The starting design was a 126-residue nanobody, and its position on the target was uncertain: modelling could not place it reliably on any surface. The target was a DUF2599 domain-containing protein from Catenibacterium, possibly just one domain of it.

Target: MDMLKASIKTYTYNEYFKSVKWITRKGVVSLSITPTSKLYGRTYNNANVLAVHAATAWSLLYKKHKSSSKWKNTASLEAQFNCHVIFAGPNKTPWNIEPHRTETNWAIVVKNFCNP

Starting nanobody: QVQLQESGGGLVQAGGSLRLSCAASGNTLRILANGWYRQAPGKERELVASIILNSYTNYADSVKGRFTISRDNAKNTVYLQMNSLKPEDTAVYYCAARTSYSSPGKIFEPSGWDYWGQGTQVTVSS

Predicted structure:
Amino acid sequence: MDMLKASIKTYTYNEYFKSVKWITRKGVVSLSITPTSKLYGRTYNNANVLAVHAATAWSLLYKKHKSSSKWKNTASLEAQFNCHVIFAGPNKTPWNIEPHRTETNWAIVVKNFCNP
Amino acid sequence: QVQLQESGGGLVQAGGSLRLSCAASGNTLRILANGWYRQAPGKERELVASIILNSYTNYADSVKGRFTISRDNAKNTVYLQMNSLKPEDTAVYYCAARTSYSSPGKIFEPSGWDYWGQGTQVTVSS
């Protein structure tokens, strides 16, 4: 994080997330995330501001959900989450991140549209 | 508009180190990603390293563990630290920047980069 973090207003969990719930689709467990516009990559004209919001929102999401028995592969979940923040936006809501995925290489996550 | 200028290339003995710099000017706040490419004579341009939002790095297999990409936002400068250099690292190195937030799969293809520097020569002697 850089000096811009100190001057950037960040938001609370409920200000970033409209809904976060565990779902199962065709046998696959996902954490299904409906963000607010405060997490769309296109909301900000400054990539550094987006990075601060993404990191803040991730910290809040992690703290709230890490204790679930369904939570695993944290590094992969973080990669999936941040890929959705940057590239998915409102056109792909809800954002589904999947604990069974182990891929942490961001290039591969991005190439597979945030769900490797 | 974004302008990119590489510096830091030169001649170095095998096993040595160089640090390349890529200074960005113009509308730099919109830069989502930076990359380093290299092209040796007679070869295709290849991705060496990329960084998205100062955090998410990717490296070509041939440079993993030897090269490090980083970005200094205060200076609008991207770096490529190159250690344990080998003769096969000899190439012209180009920096690139992306300001588009769409079509994420293209970030690893040359066509997915919006701005390019003019290149800096790195020559590694044995």

All structures and binding effects here were computed, and only experiments could confirm them. Residues are numbered sequentially along each chain, not by an antibody scheme. Every mutation was made in the nanobody, each step building on the best design so far.

## Step 1: Positions 29, 32 and 101

In terms of binding the target, L29→I + L32→N + Y101→R presumably made the nanobody inferior to the starting design. The mutations branched one CDR1 side chain differently, made another polar, and put a positive charge in CDR3. Neither version had a dependable placement, so no contact could explain the decline. The mutations were dropped.

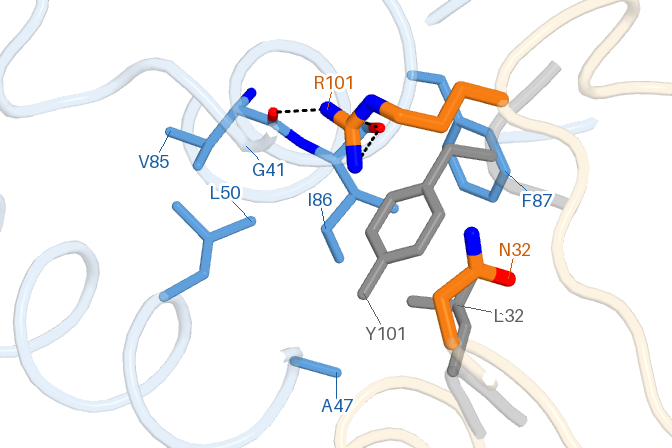
Y101→R and L32→N near target A47, L50, I86 and F87, with old side chains gray, new ones orange and target residues blue. The close-ups each come from a single predicted structure, whose polar contacts are dashed; some don't hold up in repeat predictions, and the text doesn't count them.

## Step 2: Positions 99 and 103

The sequence containing T99→V + S103→G was predicted to bind about as tightly as the starting design. Both mutations removed a hydroxyl group from CDR3, and glycine would also allow more backbone movement. The binding position remained unresolved, and neither was kept.

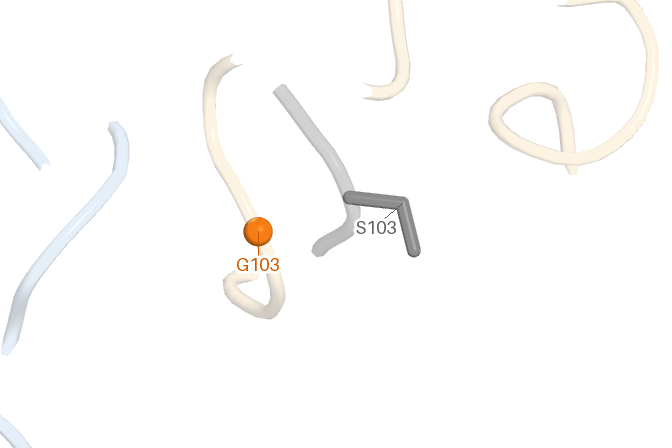
S103→G, with no target residue close enough to be drawn.

## Step 3: Positions 30 and 101

Binding-wise, the R30→S + Y101→G variant was predicted to be impaired. It gave up a long, charged side chain in CDR1 and an aromatic ring in CDR3. That left less surface to offer the target, although without a settled complex this was only a possible explanation. The starting design stayed in place.

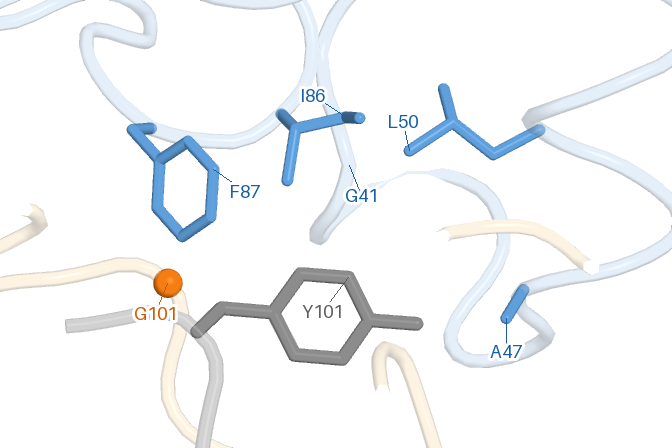
Y101→G near target G41, L50, I86 and F87.

## Step 4: Positions 58 and 108

Against the target, the N58→H + F108→Y variant performed on par with the starting design in the calculations. CDR2 gained an imidazole ring and the CDR3 phenyl ring gained a hydroxyl, but the nanobody still found no clear site. The pair was set aside.

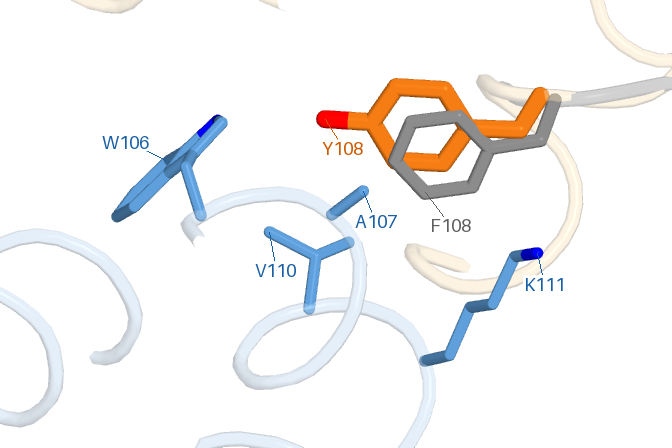
F108→Y near target W106, A107, V110 and K111.

## Step 5: Positions 101 and 107

Y101→M + I107→L presumably made the nanobody a better binder than the starting design. A credible complex now emerged, with CDR3 residue M101 resting against target G41 and R42, and L107 against target F87 and V110.

Methionine is flexible and may have fitted where a rigid tyrosine ring did not. Leucine branches farther from the backbone than isoleucine, which may have suited the nonpolar patch it met. Their separate contributions were unknown. Both were carried forward in the new best design so far.

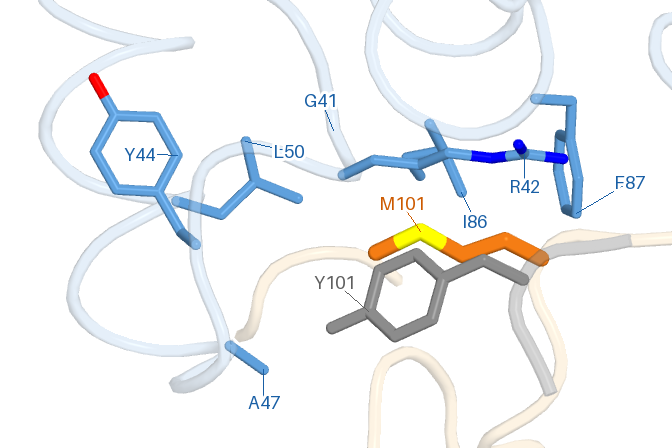
Y101→M near target G41, R42, I86 and F87.

## Step 6: Positions 29, 100 and 105

The sequence containing L29→N + S100→N + G105→R was expected to bind more loosely than the best design so far. Beforehand, nanobody L29 lay against target N46 and formed a backbone-to-backbone hydrogen bond with target A47. In CDR3, S100 grazed target F87, while G105 brushed target V110, K111 and F113.

With the mutations, the placement became uncertain again. Larger side chains might have crowded the CDR3 contacts, but no single mutation could be blamed. None was kept.

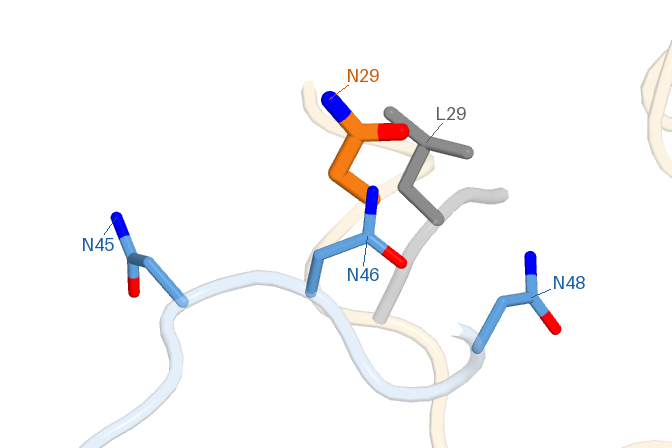
L29→N beside target N45, N46 and N48.

## Step 7: Positions 105 and 107

Predicted binding was impaired in the G105→A + L107→I variant. Alanine added a methyl group near target V110, K111 and F113, while isoleucine reversed the earlier mutation facing target F87 and V110. The complex lost its definition. This was consistent with a preference for leucine at 107, though alanine could also have contributed. The variant was discarded.

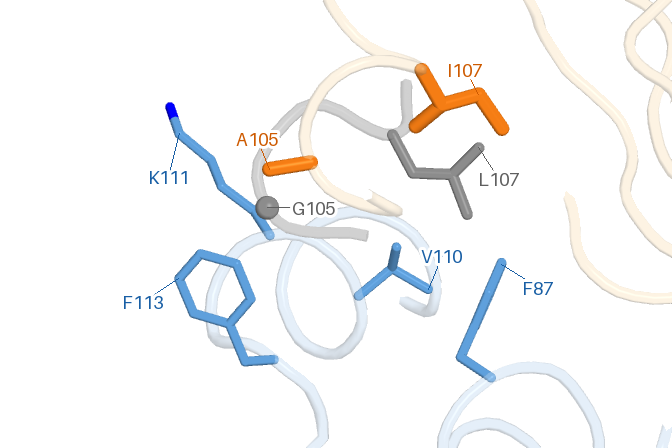
L107→I and G105→A near target F87, V110, K111 and F113.

## Step 8: Positions 30, 31 and 54

The R30→N + I31→P + N54→D variant performed far worse against the modelled target than the best design so far. Nanobody R30 had lightly touched target N45 and A47, I31 had grazed target A47, and N54 had hydrogen-bonded to target N48.

No reliable arrangement survived. Proline restricts the backbone and removes its amide hydrogen, so it may have distorted CDR1. Aspartate also replaced a neutral hydrogen-bonding group with a charged one unable to donate. All three mutations were dropped.

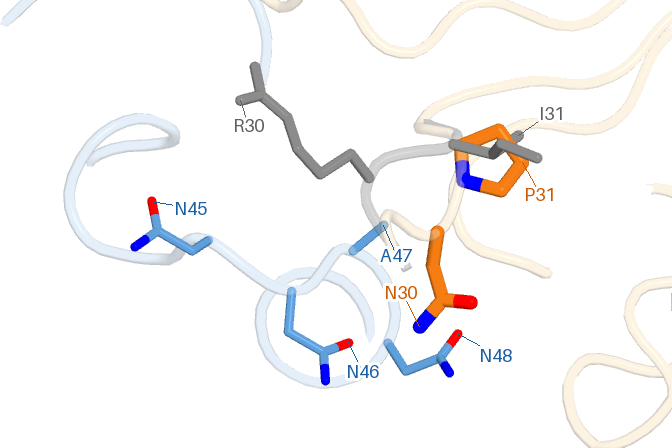
R30→N and I31→P near target N45, N46, A47 and N48, with the variant laid onto the earlier design's pose.

## Step 9: Positions 29, 98 and 107

For binding, L29→Q + R98→Y + L107→M presumably made the nanobody inferior to the best design so far. The mutations altered its contact with target N46, the slight touch of R98 on target F87, and the packing of L107 against target F87 and V110.

The variant could not be placed with confidence. Unbranched methionine may have filled that patch less well than leucine, but the other mutations confounded the comparison. Nothing was carried forward.

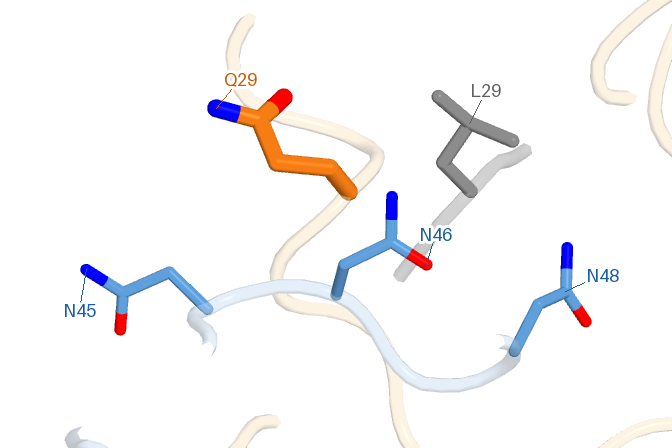
L29→Q beside target N45, N46 and N48.

## Step 10: Positions 52 and 59

The sequence containing I52→T + Y59→G bound the target more loosely in the predictions. In CDR2, I52 had leaned on target W106, whereas Y59 had no persistent partner. The variant's position became unclear. Threonine may have been too polar for the tryptophan contact, or glycine may have loosened the nanobody's own structure. The pair was rejected.

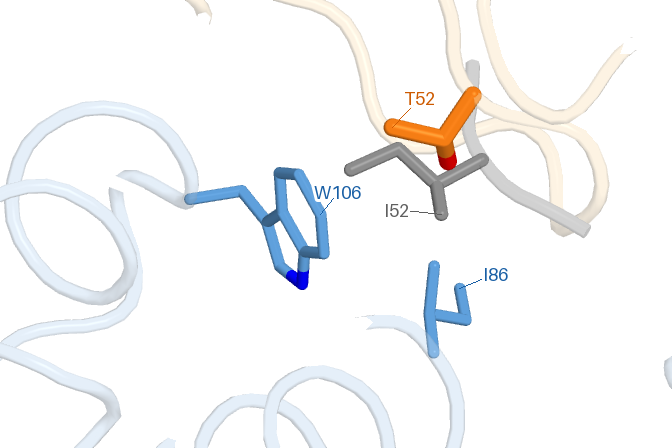
I52→T near target I86 and W106.

## Step 11: Positions 56 and 59

Computed binding was essentially unchanged in the Y56→F + Y59→F variant. Nanobody F56 kept the tyrosine's packing against target E78, N82 and W106, but lost its hydrogen bond to E78. Position 59 still made no lasting contact. The ring at 56 therefore seemed to matter more than its hydroxyl. With no gain, both tyrosines stayed.

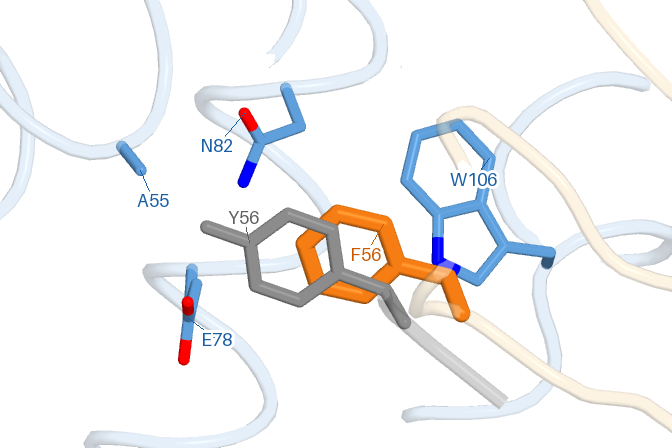
Y56→F beside target E78, N82 and W106.

## Step 12: Positions 29, 53 and 54

Against the target, the L29→N + L53→I + N54→V variant was predicted to outperform the best design so far. Nanobody N29 preserved the packing on target N46 and the backbone bond to target A47. I53 retained leucine's contacts with target L50, A51 and I86, exchanging N82 for A47. V54 gave up the hydrogen bond to target N48 and nestled against target A51, N82 and I86.

Elsewhere, nanobody N58 gained contact with target A107, Y56 lost its bond to target E78, and F108 left target W106. A plausible reading was that branched, nonpolar side chains suited this largely hydrophobic helical surface well enough to offset the lost hydrogen bonds. All three mutations were kept, including the L29→N that had been part of the setback in step 6.

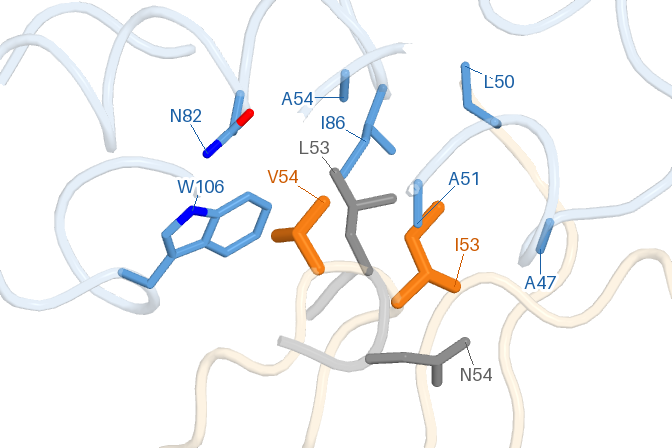
L53→I and N54→V among target A47, L50, A51, N82 and I86.

## Step 13: Positions 99 and 100

T99→E + S100→N presumably made the nanobody far inferior as a binder to the best design so far. Its T99 had no regular partner and S100 only skimmed target F87, yet the variant no longer settled into a clear complex. Such sparse contacts did not explain so large a loss, which might instead have reflected a change in CDR3 shape. S100→N had also appeared in step 6, making it a suspect, though it was never tested alone. Both mutations were dropped.

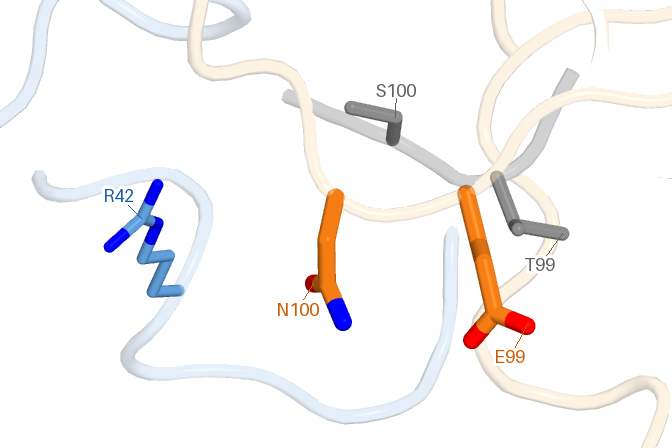
S100→N and T99→E, with target R42 nearby.

## Step 14: Positions 52 and 108

The sequence containing I52→V + F108→Y was modelled as binding more tightly than the best design so far. Nanobody V52 still met target W106, and Y108 still met target A107. Meanwhile, I53 lost contact with target L50, and L107 with target F87, so the contacts offered no obvious reason for the gain.

Valine has nearly the shape of the threonine tried in step 10 but is nonpolar, which fitted a hydrophobic preference at 52. F108→Y had brought no gain in step 4, with a different companion mutation and background. This time both mutations were kept.

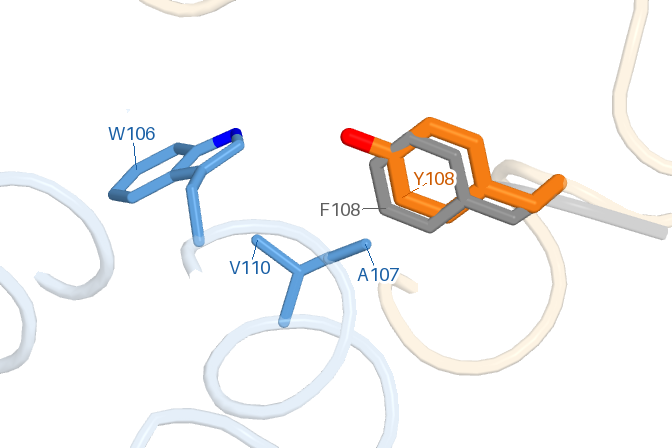
F108→Y beside target W106, A107 and V110.

## Step 15: Positions 29, 30 and 31

Binding-wise, the N29→T + R30→F + I31→W variant was predicted to be severely impaired. Nanobody N29 had held the contacts with target N46 and A47, while R30 brushed target Y44 and N45, and I31 brushed target A47. Afterwards, the placement was unreliable. Adjacent bulky aromatics may have crowded this target loop or pulled CDR1 away from its backbone hydrogen bond. The mutations were discarded.

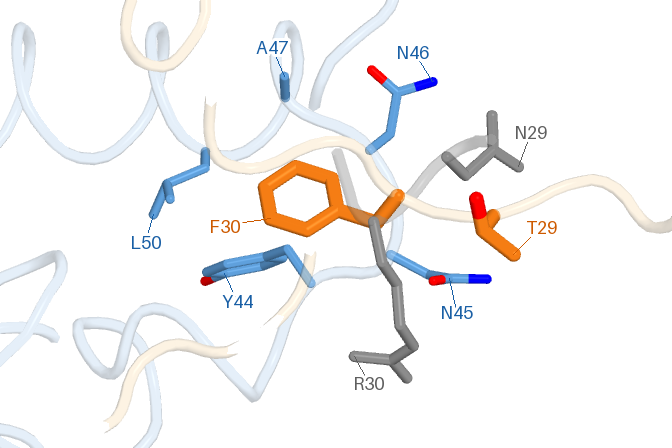
R30→F and N29→T near target Y44, N45, N46 and A47.

## Step 16: Positions 32, 55 and 105

Against the target, the L32→I + S55→K + G105→R variant performed far better in the calculations than the best design so far. Nanobody I32 packed against target F87, as leucine had. Where S55 had lacked a steady partner, K55 formed a salt bridge with target E78. R105 replaced glycine's faint contacts with a hydrogen bond to the backbone of target K111 and packing against target F113. Nanobody L107 also regained target F87.

Both long, positive side chains reached partners that their small predecessors had not engaged firmly, a likely source of the gain, although no mutation was isolated. G105→R had also been in step 6, showing how a combined result can mislead about one member. All three mutations were kept.

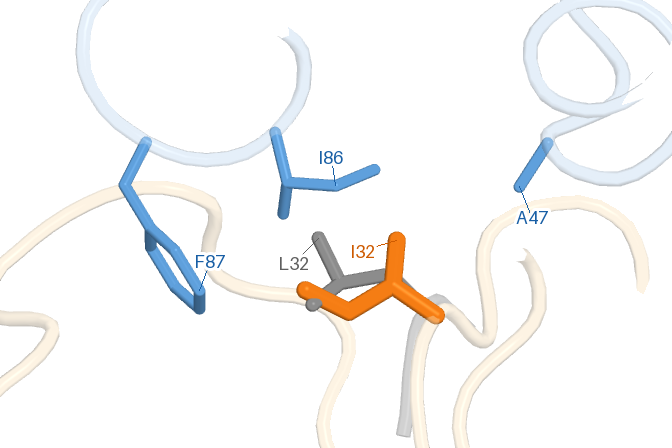
L32→I near target A47, I86 and F87.

## The resulting design

The step 16 variant was the best overall, with a confidently modelled interface and far better predicted binding than the start. It combined the mutations from steps 5, 12, 14 and 16.

Final nanobody: QVQLQESGGGLVQAGGSLRLSCAASGNTNRIIANGWYRQAPGKERELVASIVIVKYTNYADSVKGRFTISRDNAKNTVYLQMNSLKPEDTAVYYCAARTSMSSPRKLYEPSGWDYWGQGTQVTVSS

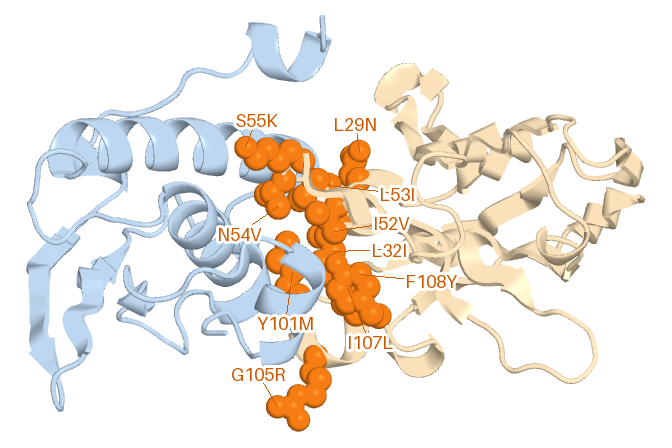
The whole final complex, with the target pale blue, the nanobody pale orange and side chains that differ from the start as orange spheres.

The predictions favored nonpolar side chains over the target's helices. In CDR2, V52 met target W106, while I53 and V54 covered target A51 and I86. An aromatic ring at nanobody position 56 lay against target A79, N82 and W106, its hydroxyl finally bonding to N82. Nanobody I32, P104 and L107 gathered around target F87, with L107 also reaching target W106 and V110. Flexible M101 contacted target G41 and I86, and aromatic Y108 contacted target A107.

Around this core, the models favored polar groups with definite partners: nanobody N29 bonding to target N46 and, through its backbone, A47; K55 pairing with target E78; and R105 reaching the target's K111 backbone and F113.

The predictions argued against proline or bulky aromatics at nanobody positions 30 and 31, larger polar residues at 99 and 100, a polar residue at 52, aspartate at 54, and replacing leucine at 107. Each warning came from combined mutations, so it remains tentative for any single position.